User: The target is a reverse transcriptase zinc-binding domain-containing protein from carrot, possibly just one domain of it: MPKCAFFFWLAIKNRLLTKDKMRLFEMQVDPRCVLCNGGLESSHHLFSNCPFFAALRAESPVQFNADWDLCRTGAFFIGNTSRIKKRIGGLFIAVAIYHTWKERNFRIHNVGKHNSPSRVLLRVKEMVRERLFSCNSFKRMAANHPGIIPLLY

The starting design is an 84-residue minibinder: MIEIRFKSKSMGKVIAELTKVDDDTVSVKLKAESSGIKSIEAEFNLKDGTARAEEEPGKGAKEEVIDIAEIILQLLQMYFFPFD

Co-folded model of the target and the binder:
Amino acid sequence: MPKCAFFFWLAIKNRLLTKDKMRLFEMQVDPRCVLCNGGLESSHHLFSNCPFFAALRAESPVQFNADWDLCRTGAFFIGNTSRIKKRIGGLFIAVAIYHTWKERNFRIHNVGKHNSPSRVLLRVKEMVRERLFSCNSFKRMAANHPGIIPLLY
Amino acid sequence: MIEIRFKSKSMGKVIAELTKVDDDTVSVKLKAESSGIKSIEAEFNLKDGTARAEEEPGKGAKEEVIDIAEIILQLLQMYFFPFD
Repeated sequence: MPKCAFFFWLAIKNRLLTKDKMRLFEMQVDPRCVLCNGGLESSHHLFSNCPFFAALRAESPVQFNADWDLCRTGAFFIGNTSRIKKRIGGLFIAVAIYHTWKERNFRIHNVGKHNSPSRVLLRVKEMVRERLFSCNSFKRMAANHPGIIPLLY
Repeated sequence: MIEIRFKSKSMGKVIAELTKVDDDTVSVKLKAESSGIKSIEAEFNLKDGTARAEEEPGKGAKEEVIDIAEIILQLLQMYFFPFD
């Protein structure tokens, strides 16, 4: 999970090299978001307003704040969410950000080759399950919370 | 080889030349178009994220070199890490 943690940390710190920042560095780029048919790419767009990421966020086992700038302050979750659901949700959002960033990079380099949000979501859920099931502390916690496992599928 | 032009605060206009050496290694050559650091060569190991450099930047440029390393890592992800 070092790659997911790295890109999640960059997203939290507002240091992902989004096209608005690439333009500040005077890189020549089309500023449009490649993941959707509208909007200019920024971290706020990608993780708040972009329909691609919104489709991934909608499938989270916990409800996230839709405003990424509020999430960056630590206010990720909406409502009362159990400790185990927060652990799953935190991993889910980190993996979702990573795979959204990977798809964005892929589309910039491979014009006309797109993975749908549904296909990316499958990869997100697979990676979340792989990480959680490799963790003995999670397996012990899940044994005490039987409704948790269905949320990962 | 990929050539990327950008502007940094400490080094001015920079040209980064990225060349894949093997499956795990990319060579990075940074050239300044203005005064300051004239060139730096480094190899990045994509598996563990380590780097080796022939020359260290000056003391005053250390923070900017760290920021440039973050930019380079993200550009490496864009161009050299195809999706699974």

Where do they meet?

Expert: The binder's helix lies against target Phe6, Phe7, Leu10 and Leu17, while a strand runs alongside target Phe25 to Met27. Acidic binder residues pair with target Arg15 and Lys102. Every structure and outcome here reflects a computed picture of the interface rather than a measurement.

User: What do the binder substitutions Lys7→Arg and Leu73→Gln do?

Expert: The modelled interaction gets stronger, and this design becomes the running best. Arg7 keeps the backbone hydrogen bond to target Phe25 but loses the salt bridge to target Glu26. Gln73 only grazes target Phe6, where leucine packed, and binder Asp67 loses its bridge to target Arg15. These contacts don't explain the gain.

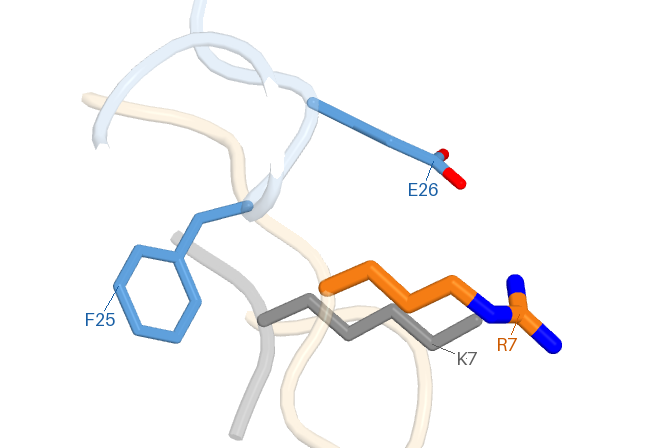
Lys7→Arg beside target Phe25 and Glu26, with the old side chain gray, the new one orange and target residues blue. Throughout, dashed lines are the polar contacts of just the one model drawn; the discussion ignores those that don't recur across predictions.

User: How about Glu70→Gln with Met78→Phe?

Expert: Predicted binding diminishes sharply. In the running best, Glu70 brushes target Leu10 and Arg15, and Met78 nestles among target Met22, Arg104 and Ile108. The new design has no reliable pose. A rigid ring may not fit where flexible methionine does, but either substitution could be responsible.

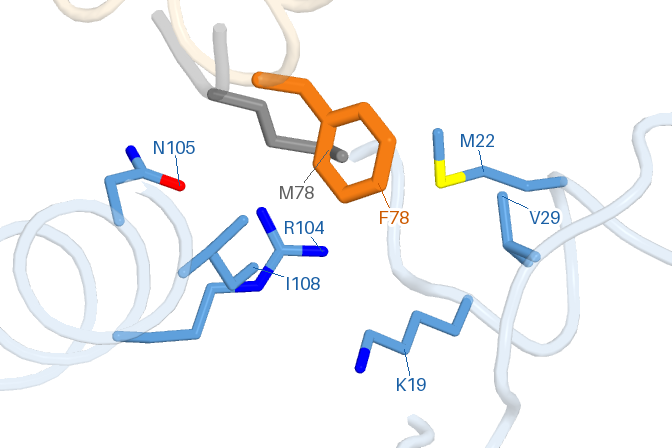
Met78→Phe among target Met22, Arg104, Asn105 and Ile108.

User: And Gln74→Tyr with Tyr79→Asn?

Expert: The modelled interaction gets much weaker, and the binder cannot be confidently placed. Gln74 hydrogen-bonds to the backbone of target Arg15 and Leu17, while Tyr79 makes a backbone hydrogen bond to target His109. Tyrosine probably cannot reproduce the glutamine amide's bonds, though the two effects aren't separated.

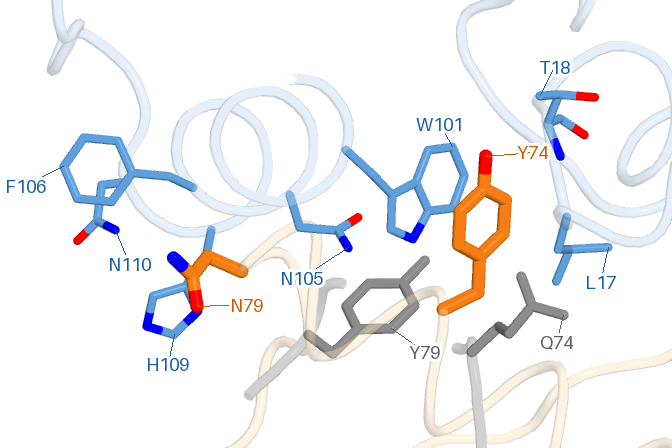
Gln74→Tyr and Tyr79→Asn, overlaid on the earlier pose, near target Leu17, Trp101 and His109.

User: What about Gln77→Tyr alone?

Expert: It is predicted to boost binding greatly and is carried forward. Glutamine packs against target Phe7 and hydrogen-bonds to target Trp101. Tyrosine gives up that bond but lies against both target Phe7 and Lys3, suggesting that a broad ring suits this patch. Binder Glu70 and Gln73 also gain packing, and binder Pro82 gains a backbone hydrogen bond to target Lys3.

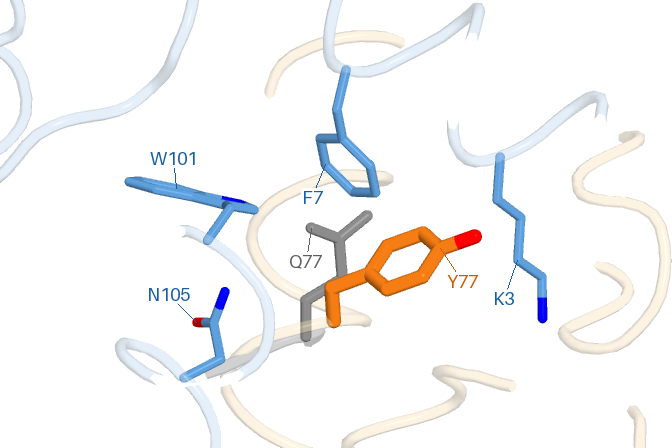
Gln77→Tyr with target Lys3, Phe7, Trp101 and Asn105.

User: What happens with Phe6→Met in the binder's strand?

Expert: Predicted binding is essentially unchanged, so the running best stays. Phenylalanine rests on target Phe25 and Met27, whereas methionine keeps only the latter contact, apparently at little cost.

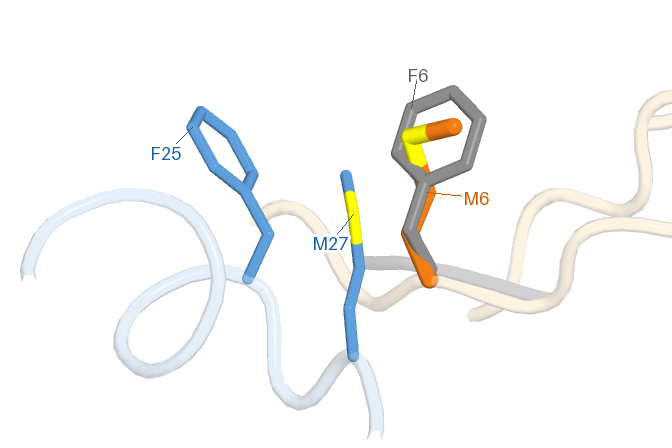
Binder Phe6→Met beside target Phe25 and Met27.

User: And Phe6→Ile with Gln74→Met?

Expert: This pair greatly diminishes predicted binding, leaving no trustworthy pose. Methionine cannot replace Gln74's hydrogen bonds to the target backbone, a plausible cause, although branched isoleucine might also fit poorly against target Phe25 and Met27.

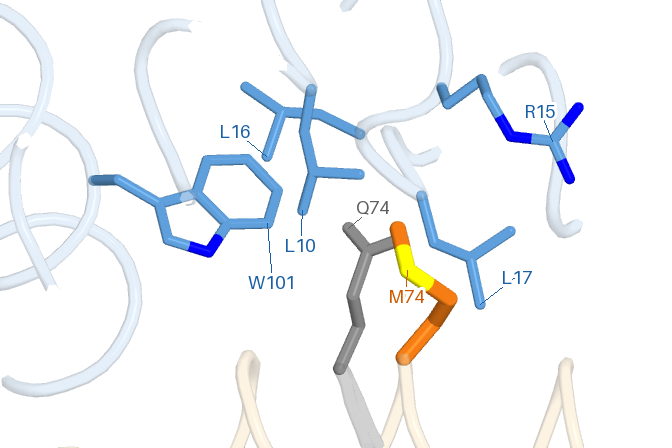
Gln74→Met near target Leu10, Arg15, Leu16 and Leu17.

User: In the binder's tail, what do Pro82→Gly and Phe83→Trp do?

Expert: They make the modelled interaction far weaker. Trp83 touches the same target residues as phenylalanine: Phe7, Tyr98, Trp101, Lys102 and Asn105. However, Gly82 loses the backbone bond to target Lys3, and binder Phe81 loses its packing on target Lys102, Asn105 and Phe106. Added flexibility or the larger ring may unsettle the tail.

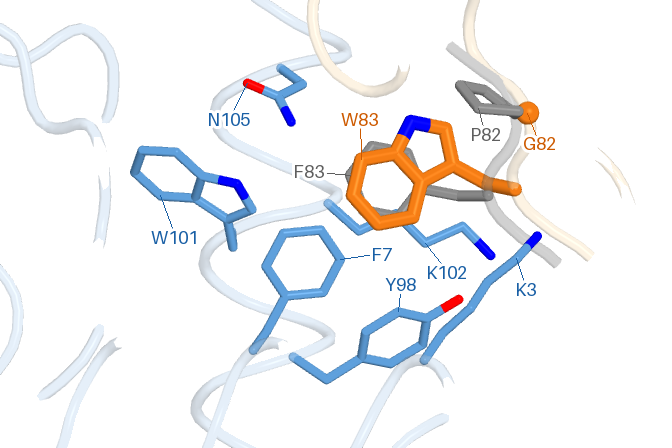
Pro82→Gly and Phe83→Trp with target Lys3, Phe7, Tyr98 and Trp101.

User: What about Leu46→Trp, in a loop?

Expert: Binding is predicted to diminish greatly. Leucine only skims target Lys3, while tryptophan packs against it, so the contacts offer no clear reason for the loss.

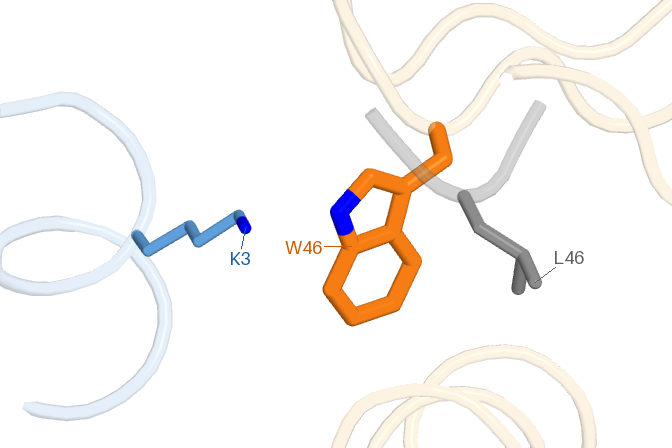
Leu46→Trp beside target Lys3.

User: And Asp84→Gly at the C-terminus?

Expert: The computed interaction becomes much weaker. Asp84 forms a salt bridge with target Lys3 and backbone hydrogen bonds to target Tyr98 and Lys102. Glycine merely brushes that last residue, and binder Phe81 and Pro82 lose some contacts too. Despite new packing elsewhere, the acid seems needed to anchor the tail.

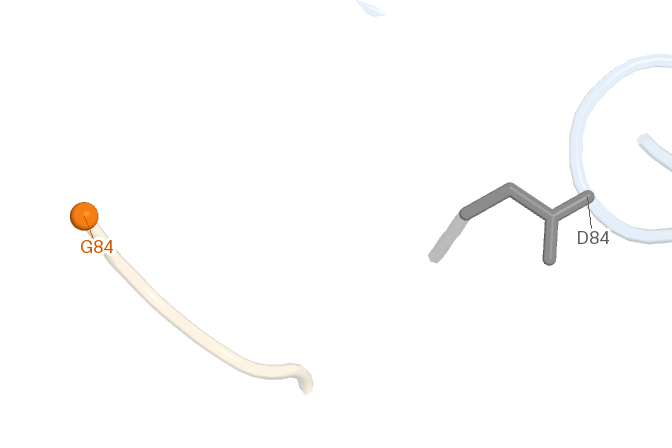
Asp84→Gly, with the old binder overlaid on the new pose.

User: How do Tyr77→Asn and Tyr79→Leu fare?

Expert: Predicted binding falls steeply, and no dependable pose emerges. Tyr77 packs against target Lys3 and Phe7, whereas Tyr79 only grazes target His109. Losing the ring at 77 is therefore the likelier cause, though it isn't isolated here.

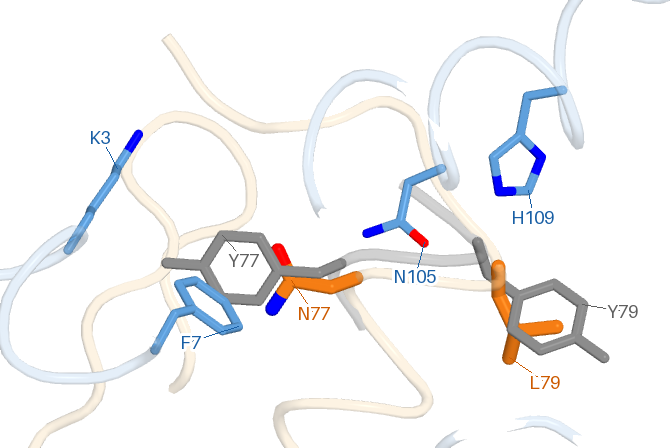
Tyr77→Asn and Tyr79→Leu with target Lys3, Phe7, Asn105 and His109.

User: What about Glu70→Met with Gln73→Ser?

Expert: The modelled interaction weakens greatly. Met70 packs against target Trp9 and Leu10 but cannot keep glutamate's salt bridge to target Arg15. The shorter Ser73 scarcely reaches target Phe6, where glutamine packed. Lost charge pairing and lost reach may both matter.

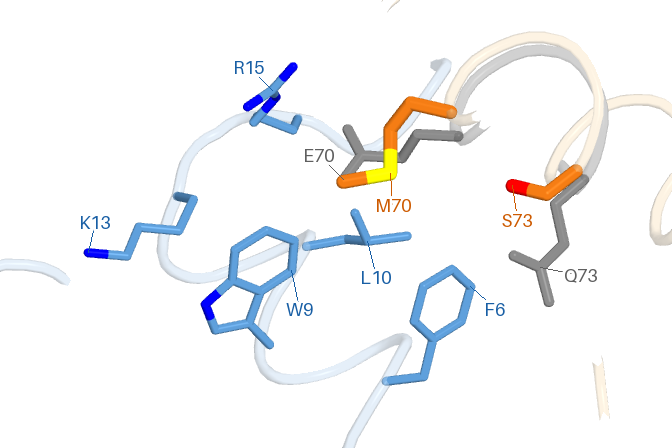
Glu70→Met and Gln73→Ser near target Phe6, Trp9, Leu10 and Arg15.

User: And binder Phe6→Leu with Asp67→Ala?

Expert: Together they are predicted to diminish binding. Leucine still contacts target Phe25 and Met27, but alanine gives up the salt bridge to target Arg15 and finds no lasting partner. The missing charge may contribute, as may tail contacts lost with target Tyr98 and Trp101.

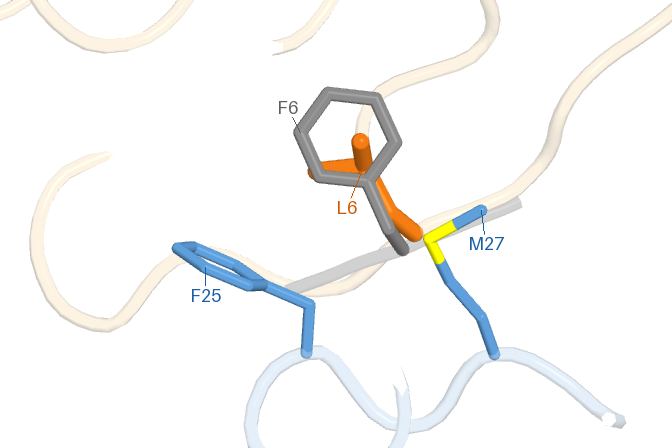
Binder Phe6→Leu beside target Phe25 and Met27.

User: What do Glu70→Lys and Asp84→Ala do?

Expert: The modelled interaction gets far weaker, with no credible placement. Both acids are gone, so neither salt bridge, to target Arg15 or Lys3, can form. Lys70 also brings a positive charge that target Arg15 would probably repel.

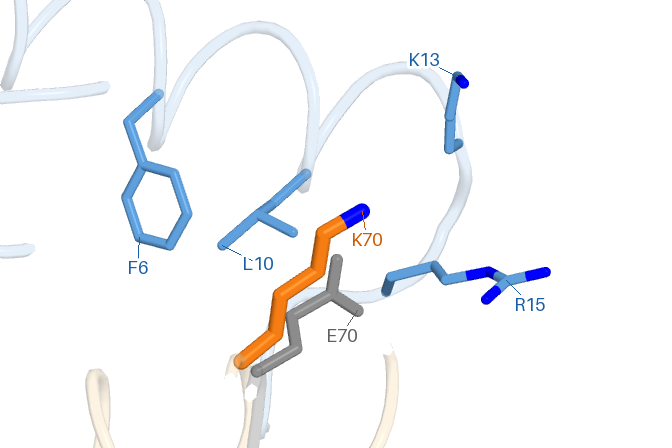
Glu70→Lys near target Phe6, Leu10, Lys13 and Arg15.

User: How about binder Phe6→Tyr with Asp84→Ser?

Expert: A large drop in binding is predicted. Tyr6 keeps contact with target Phe25 but not target Met27. Ser84 lacks aspartate's salt bridge and backbone bonds, and the neighboring tail residues shed contacts. The resemblance to Asp84→Gly points to the tail, without clearing Tyr6.

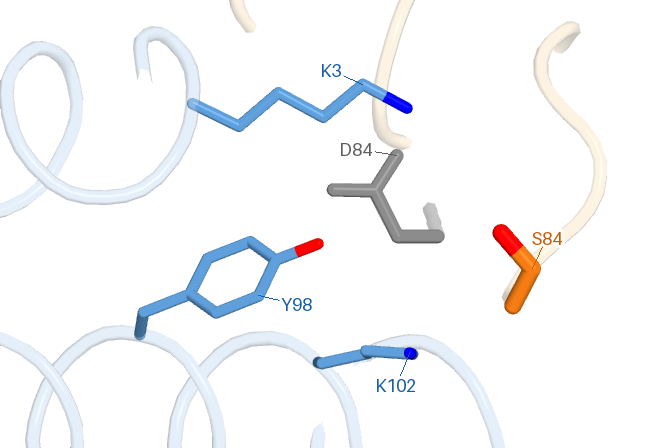
Asp84→Ser with target Lys3, Tyr98 and Lys102.

User: And Ile71→Met with Gln74→Glu?

Expert: Expected binding diminishes greatly, and the pose becomes uncertain. Ile71 rests on target Phe25, while Gln74 bonds to the target backbone. Glutamate has glutamine's shape, but its charged side chain cannot donate a hydrogen bond. That may explain the loss, though Met71 could contribute.

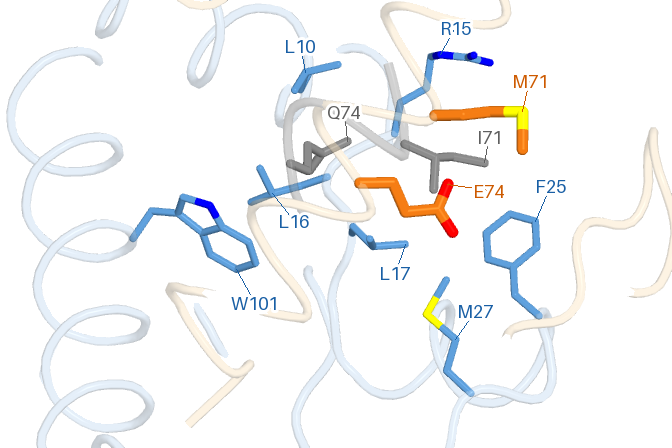
Ile71→Met and Gln74→Glu, overlaid on the earlier pose, near target Arg15, Leu17 and Phe25.

User: What about Asp67→Glu with Met78→Leu?

Expert: They are predicted to boost binding, giving a new running best. Glu67 loses aspartate's bridge to target Arg15 and only brushes target Phe25. Leu78 trades methionine's contact with target Met22 for packing on target Asn105 and Ile108, plus a backbone hydrogen bond to target His109. Binder Lys47 and Asp84 gain contacts with target Lys3, and binder Tyr79 with target His109. Leucine may seat the helix better, but neither substitution is tested alone.

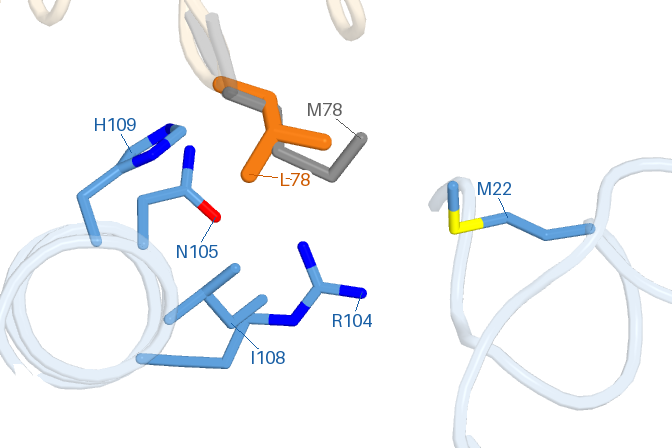
Met78→Leu among target Met22, Asn105, Ile108 and His109.

User: Which design is best overall?

Expert: The one carrying Lys7→Arg, Asp67→Glu, Leu73→Gln, Gln77→Tyr and Met78→Leu. Its interface is confidently predicted, and its modelled interaction is much stronger than the starting design's: MIEIRFRSKSMGKVIAELTKVDDDTVSVKLKAESSGIKSIEAEFNLKDGTARAEEEPGKGAKEEVIEIAEIIQQLLYLYFFPFD

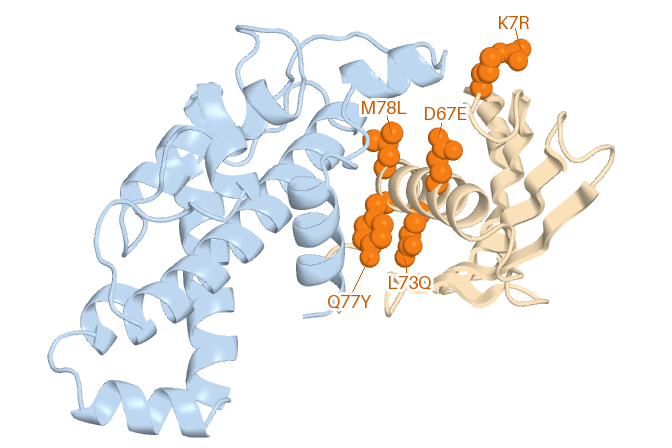
The final complex, with the target pale blue, the binder pale orange and side chains that differ from the start as orange spheres.

User: What does this target want from a binder?

Expert: Along the binder's helix, the predictions favor an acid at 70 facing target Lys13 and Arg15, glutamine at 74 bonding to the target backbone, and tyrosine at 77 against target Lys3 and Phe7. Leucine suits 78, at least alongside Glu67. On the strand, they favor phenylalanine or methionine at 6, with the backbone of 7 bonded to target Phe25. In the tail, they favor Phe81, Pro82 and Phe83 against the target's aromatic and lysine residues, anchored by Asp84.

They disfavor removing that terminal acid or putting tryptophan at 46. Replacing Glu70 or Gln74 also looks costly, although that evidence comes only from paired substitutions.